Client: The site on this calcineurin-like phosphoesterase domain-containing protein from Brevundimonas mixes greasy strand residues with polar loops. How does an 80-residue minibinder cover the first without stranding polar groups against the second?

Target: MAAALELGALLTIKRRRLYGMHEDVAVTSYYTDYQGVRFIVLDGTAGTSLDALDSQTRWLDQTLASSTARWNIVVQHQPIYTCARPNDTEALKAAWEPIYRARGVDMVLQGHDHCYSRITDGEGKASGEARRAQGAAQGPVYVVSVAGPKMYGLNNRALTQPDRVAADTQMYQTIDVEAGRLRYRAYTVSGVLYDAADIVRAADGTKTLREPAEALPPLRLCDGGAGPDGAPGVGSKK

Starting binder: MRRASIGEAEVVPADDEDVEDLSYDSMAFIVHLPNGVYLEFIIIDGDDGDYEVVMRLFPKDDVDEREKKLRRRLRELLAR

A model of the two together, with the target as the first chain:
Amino acid sequence: MAAALELGALLTIKRRRLYGMHEDVAVTSYYTDYQGVRFIVLDGTAGTSLDALDSQTRWLDQTLASSTARWNIVVQHQPIYTCARPNDTEALKAAWEPIYRARGVDMVLQGHDHCYSRITDGEGKASGEARRAQGAAQGPVYVVSVAGPKMYGLNNRALTQPDRVAADTQMYQTIDVEAGRLRYRAYTVSGVLYDAADIVRAADGTKTLREPAEALPPLRLCDGGAGPDGAPGVGSKK
Amino acid sequence: MRRASIGEAEVVPADDEDVEDLSYDSMAFIVHLPNGVYLEFIIIDGDDGDYEVVMRLFPKDDVDEREKKLRRRLRELLAR
């Protein structure tokens, strides 16, 4: 019997239902379909073992291949493309990025890196633009974010690779799901709009990314200027 | 495979303790669905690379109040 997805109750899917597993099993990867969206949660920490990475990767590919959802959204902790750590999460990138692209994943929501980045079309904006000029489809939207105050300083790739980036800024995001689009907005925790992007689905099924005309504050790189909340940016904290 | 449990998640009733456990390292994504229900994805970054992903469903009538509560909680982390 399905647990209470009925309206009028507060419901949570919790990791702690996974306690009591045998020492050789970690239960942290799953999906659920709800109102036209397939939400897929992956465990990048368990993926540091080659066996666990291989099994999750096969499961991920099968899960996406069987999806009839209008939208597919992945949630994972360690990011495919980092904005603070010196290296991307190379094992996860090698295994999962090709699948996200081939299967048309719409968004990948990520944390861990204690910075903000939104990257469309993979390895960099210039590379993505070149591929689209040659007729390639719009790739997944990768978001790294942090709501808490622990921050890391941006790496060098963050200065050029993302469509939008921030240092030292606590944020939350909203995603409004509509039949013809996903409306993505990122806000500072004080309520200032910092980023906006729409994934629009045309009648023929083609998906494109649009950046709405909403006014956005200057990039917060913490190079001595004030941030979107008026506070000066500070560098990495210990 | 016995090393990881893979499959469709079970949805269970929320535990109020999880709502109060936002950490300084958390991220929060709010998904608004067409039928007036929203999902909340919170990643709670733990010690030594441990982490937890929490998915929460809220009924339509609670949407505005829950979003205000989350924003207030996050602002408390900002104000030091």

Consultant: It begins by pairing strands with the target, backbone to backbone, and packing side chains alongside. All structures and binding effects here are computed, not measured.

Client: Binder A28, in the first strand, makes backbone hydrogen bonds with target Q173. Would A28V make binding worse or better?

Consultant: Better, by prediction. Valine keeps the pairing and reaches target Y172, and its branched shape probably suits a strand. This variant becomes the current lead.

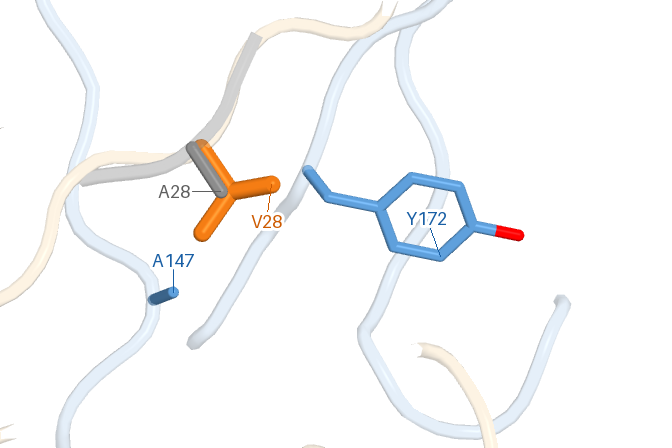
A28V near target A147 and Y172, with the old side chain gray, the new one orange and target residues blue. The close-ups each come from a single predicted structure, whose polar contacts are dashed; the text goes by what most predictions agree on, which may be fewer bonds.

Client: Binder L33, further along that strand, packs against target Y34, F39 and V177. Give me a call on L33F: keep, cut or indifferent?

Consultant: Indifferent; predicted binding is flat. The ring adds target Q35, but leucine may already cover this greasy patch adequately. The current lead stays.

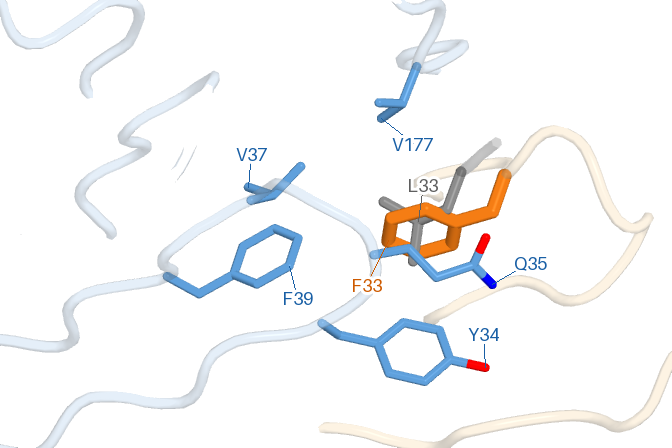
L33F among target Y34, Q35, V37, F39 and V177.

Client: How would you describe the impact of D25N, L33F, M55L and R56P together? Binder loop residue D25 touches target H114 and K150; in the third strand, M55 touches target T32 and R56 grazes target L10.

Consultant: Negative, most likely. The pose shifts, N25 hydrogen-bonds to target H114 but loses K150, and L55 moves to target Y30. Proline lacks the backbone NH used in strand pairing, making P56 a suspect, though it isn't isolated.

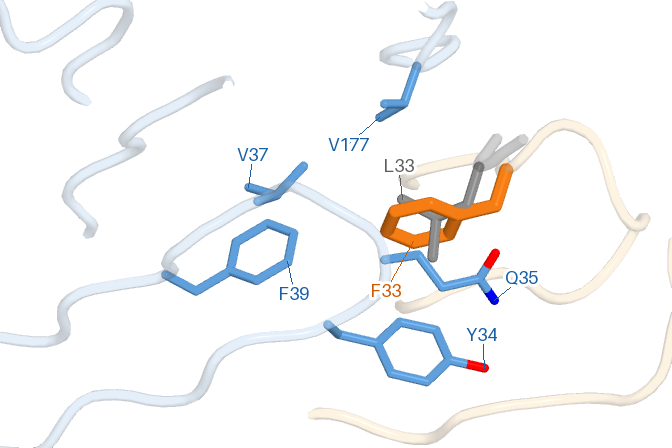
L33F beside target Y34, Q35, V37, F39 and V177.

Client: Binder L77, in the second helix, brushes target A147, G148 and Q170. Say whether L77F raises binding.

Consultant: It doesn't; predicted binding falls. The ring settles against target G148 and P149, where its rigid bulk may fit the loop poorly.

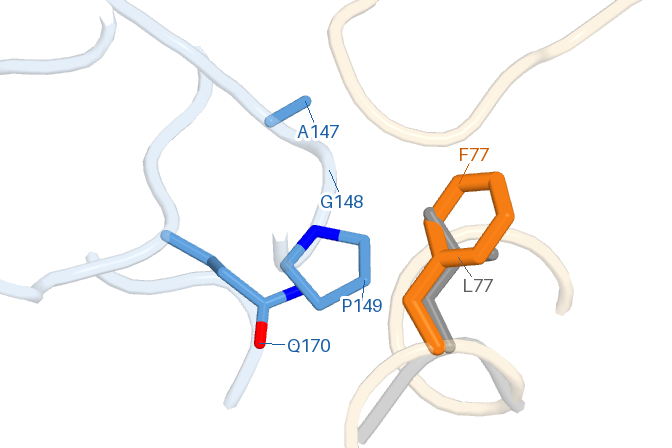
L77F near target A147, G148, P149 and Q170.

Client: Which direction does binding move with L33F, D45E and M55L? Binder L33 and M55 sit as before, and second-strand D45 hydrogen-bonds to target H77.

Consultant: Nowhere, in the predictions. F33 again adds target Q35, the longer E45 touches target H77 without the hydrogen bond, and L55 makes only glancing contacts. Small effects may cancel, and nothing carries forward.

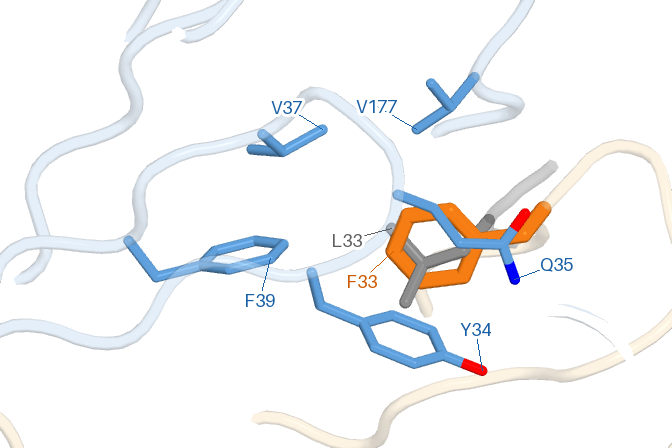
L33F with target Y34, Q35, V37, F39 and V177.

Client: Say we engineer in M1I, V12R and I43Y. Binder M1 has no steady partner, loop residue V12 skims target L10 to T12, and second-strand I43 packs on target V75 and H77. Gain, loss or no real change?

Consultant: No real change is predicted. In a shifted pose, I1 reaches target L5 and R12 pairs with target L10, while Y43 loses target V75. It looks like an even trade, so the current lead holds.

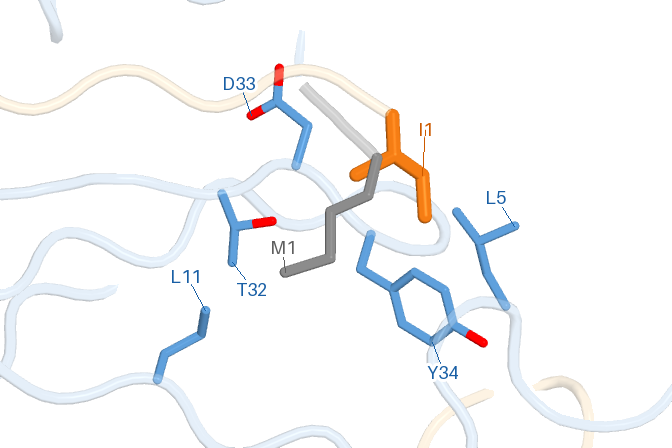
M1I near target L5, L11, T32, D33 and Y34.

Client: Would L33I, E52R, V54T and L77A make binding worse or better? Binder L33 and L77 are as described; in the third strand, E52 grazes target K14 and V54 has no steady contact.

Consultant: Worse, as modelled. I33 loses target V177, A77 loses touch altogether, and R52 puts a positive charge beside target K14. Repulsion and thinner packing could both contribute.

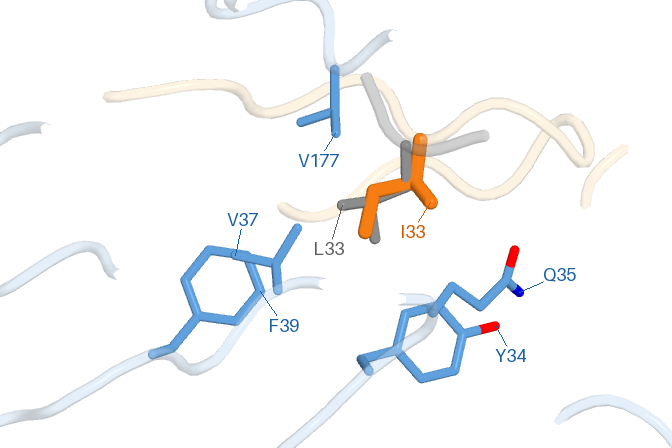
L33I among target Y34, Q35, V37, F39 and V177.

Client: Your call on L33F, V54K and L74M? Binder L33 is on its greasy patch, V54 is unengaged, and L74, in the second helix, packs against target Y172 and V189.

Consultant: Keep; predicted binding improves, and all three enter the current lead. M74 adds target A147, Q170 and M171, with a backbone hydrogen bond to Q170, while K54 finds no steady partner. Flexible methionine plausibly follows this surface well, especially as L33F alone is neutral, but the credit stays shared.

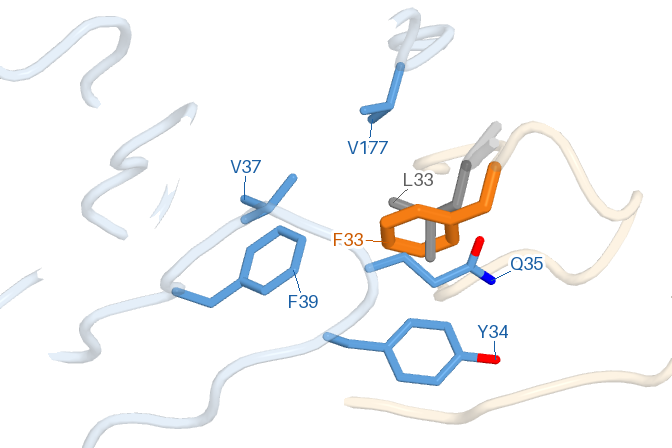
L33F against target Y34, Q35, V37, F39 and V177.

Client: What is the impact of D25T, E52Q and L78Q? Binder D25 touches target H114, E52 now has no steady partner, and helical L78 rests on target P149.

Consultant: Negligible, most likely. The pose shifts: T25 pairs with the backbone of target G148, Q52 touches target K14, and Q78 hydrogen-bonds to target Q170. These seem only to replace lost packing, and none is retained.

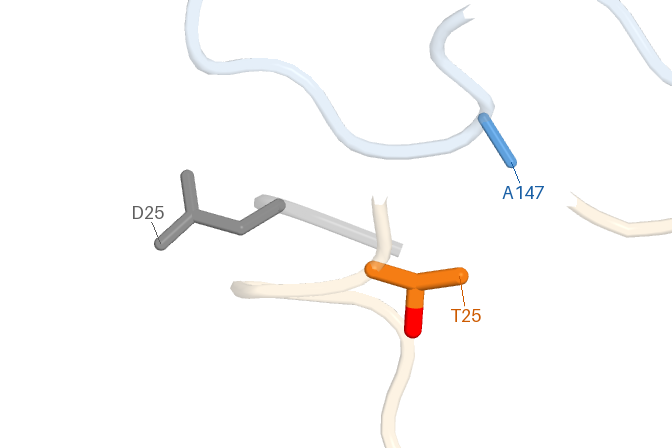
D25T near target A147, with the old binder laid onto the new pose.

Client: Say whether G7N, H32K and D50E raise binding. Binder loop residue G7 pairs with target S29 and Y31. First-strand H32 pairs with target I175 and V177 and touches D176, while third-strand D50 forms a salt bridge with target R17.

Consultant: They do, by prediction, and join the current lead. K32 keeps the pairing and adds target T174, and its charge may suit target D176. Yet the pose shifts, N7 has no steady contact and E50 loses the salt bridge, so the contacts don't readily explain the gain.

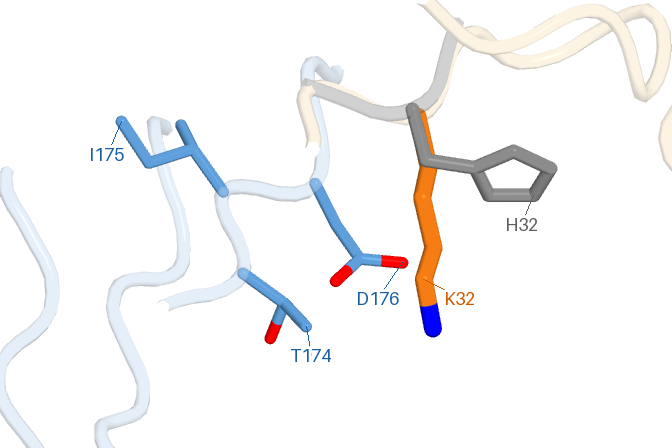
H32K beside target T174, I175 and D176.

Client: Binder S5, in the opening loop, has no steady contact. Which way does binding move with S5T?

Consultant: Nowhere; the prediction stays flat. Threonine hydrogen-bonds to target S29 and touches target W59, but contacts from a probably mobile loop may be worth little. Serine stays.

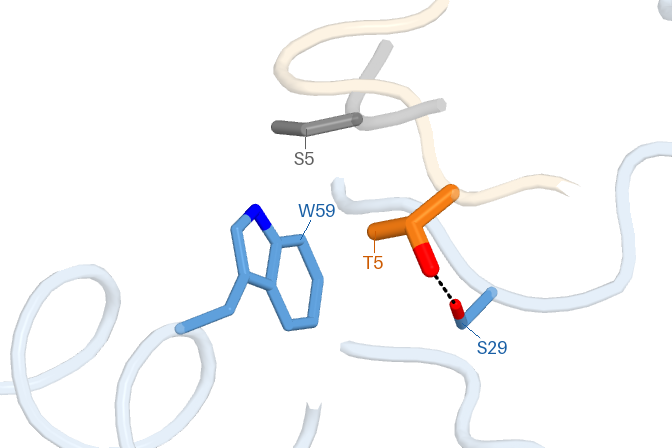
S5T near target S29 and W59.

Client: Say we introduce R2S, R3E, M27Q and M55L. Binder R2 grazes target A26, R3 is free, first-strand M27 packs on target L109, Q110 and S145, and M55 touches target T32. Gain, loss or no real change?

Consultant: A predicted loss. The pose shifts, S2 and E3 only skim target Q62, Q27 touches target G111 and S145, and L55 pairs with target L11. Replacing both arginines might unsettle the opening loop, but no single cause stands out.

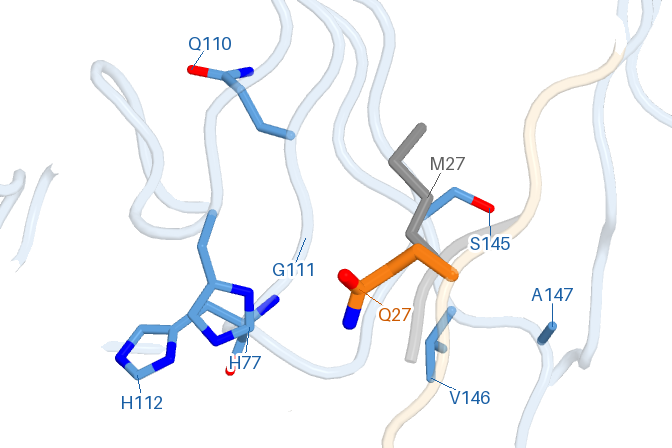
M27Q amid target H77, Q110, G111, H112 and S145 to A147.

Client: Would R3K, K32R and M74F make binding worse or better? Binder R3 is free, K32 lies against target T174 and D176, and M74 spans target A147, Q170 to Y172, and V189.

Consultant: Neither, as computed, so the current lead stands. K3 touches target Y31, and R32 forms a salt bridge with target D176 but nears the like-charged target R183. F74 keeps only target Y172 and V189. Either the effects offset each other or methionine's extra reach matters little.

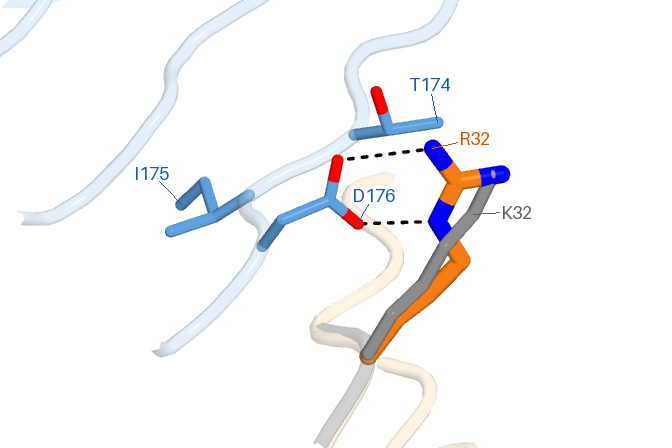
K32R beside target T174, I175 and D176.

Client: Your call on A4L, S26A, M27Q and V31I? Binder A4 is free in the opening loop. In the first strand, S26 pairs with target A147, M27 sits as before, and V31 packs on target F39 and I175.

Consultant: Keep; predicted binding improves, making this the current lead. L4 packs on target Y30 and pairs with Y31, perhaps anchoring the loop. A26 extends its pairing to target G148, and I31 puts more bulk on the same greasy partners. Q27 again touches target G111 and S145, but it also appears in a losing variant, so its own value is uncertain.

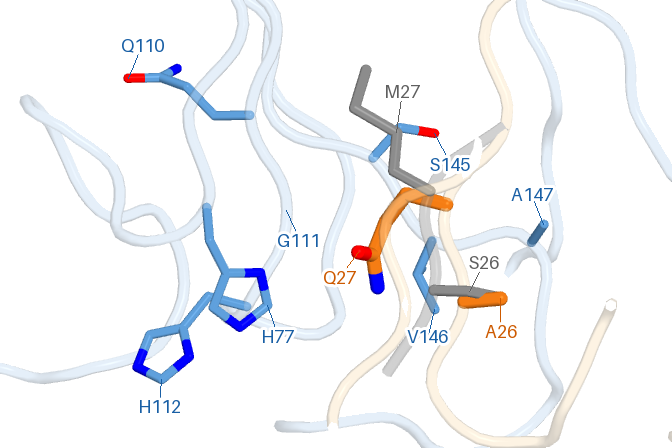
M27Q and S26A near target H77, Q110 to H112, and S145 to A147.

Client: How would you describe the impact of R3K, Q27E, F29Y and K32F? Binder R3 now touches target Y31, Q27 and K32 sit as described, and first-strand F29 packs on target L109 and Q173.

Consultant: Strongly negative, most likely. K3 and F32 keep their predecessors' partners, while E27 and Y29 hydrogen-bond to the backbone of target H112 and Q110, respectively. Burying a charge and a hydroxyl may cost more than those bonds repay, and F32 removes the positive charge beside target D176. None is tested alone.

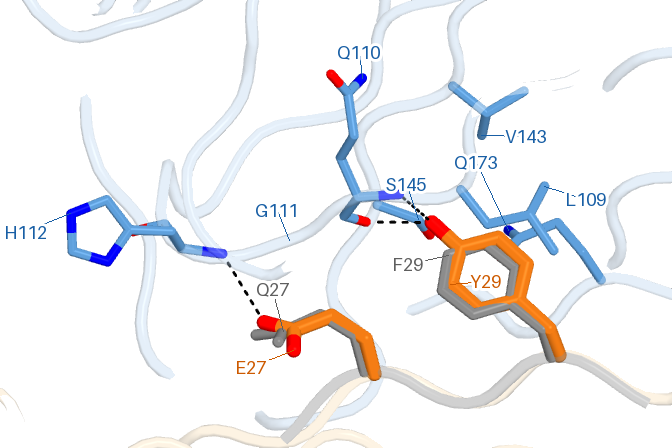
Q27E and F29Y among target L109 to H112, V143, S145 and Q173.

Client: Which design comes out best?

Consultant: The current lead, combining A4L, G7N, S26A, M27Q, A28V, V31I, H32K, L33F, D50E, V54K and L74M. It is predicted to bind far better than the start, with a confidently modelled interface.

Final binder: MRRLSINEAEVVPADDEDVEDLSYDAQVFIIKFPNGVYLEFIIIDGDDGEYEVKMRLFPKDDVDEREKKLRRRMRELLAR

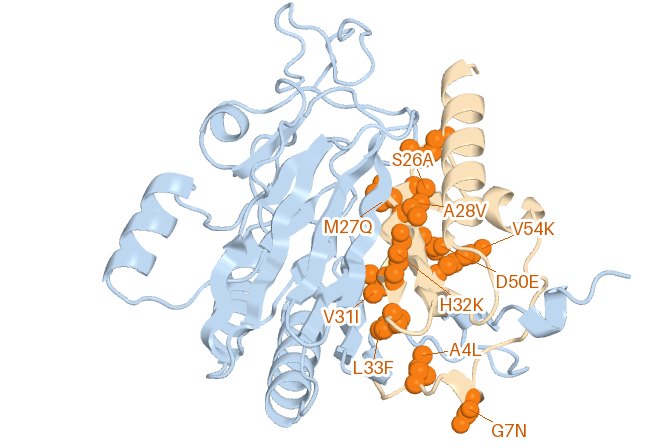
The final complex, with the target pale blue, the binder pale orange and side chains that differ from the start as orange spheres.

Client: So what does this target want?

Consultant: The predictions favor a binder strand at positions 26 to 32 pairing with target A147, G148, Q173, I175 and V177, with valine at 28. They favor hydrophobic side chains at binder 29, 31, 33, 39 and 41 against target L109, F39, I175 and V75, and helix packing from position 74 onto target Y172 and V189. Leucine at binder 4 and a basic residue at 32 also fit, though both arrive with other substitutions.

They disfavor phenylalanine at binder 77. With less certainty, avoid proline at 56, positive charge at 52 facing target K14, and the combination of an acid at 27, tyrosine at 29 and phenylalanine at 32. Added hydrogen bonds alone don't reliably raise predicted binding.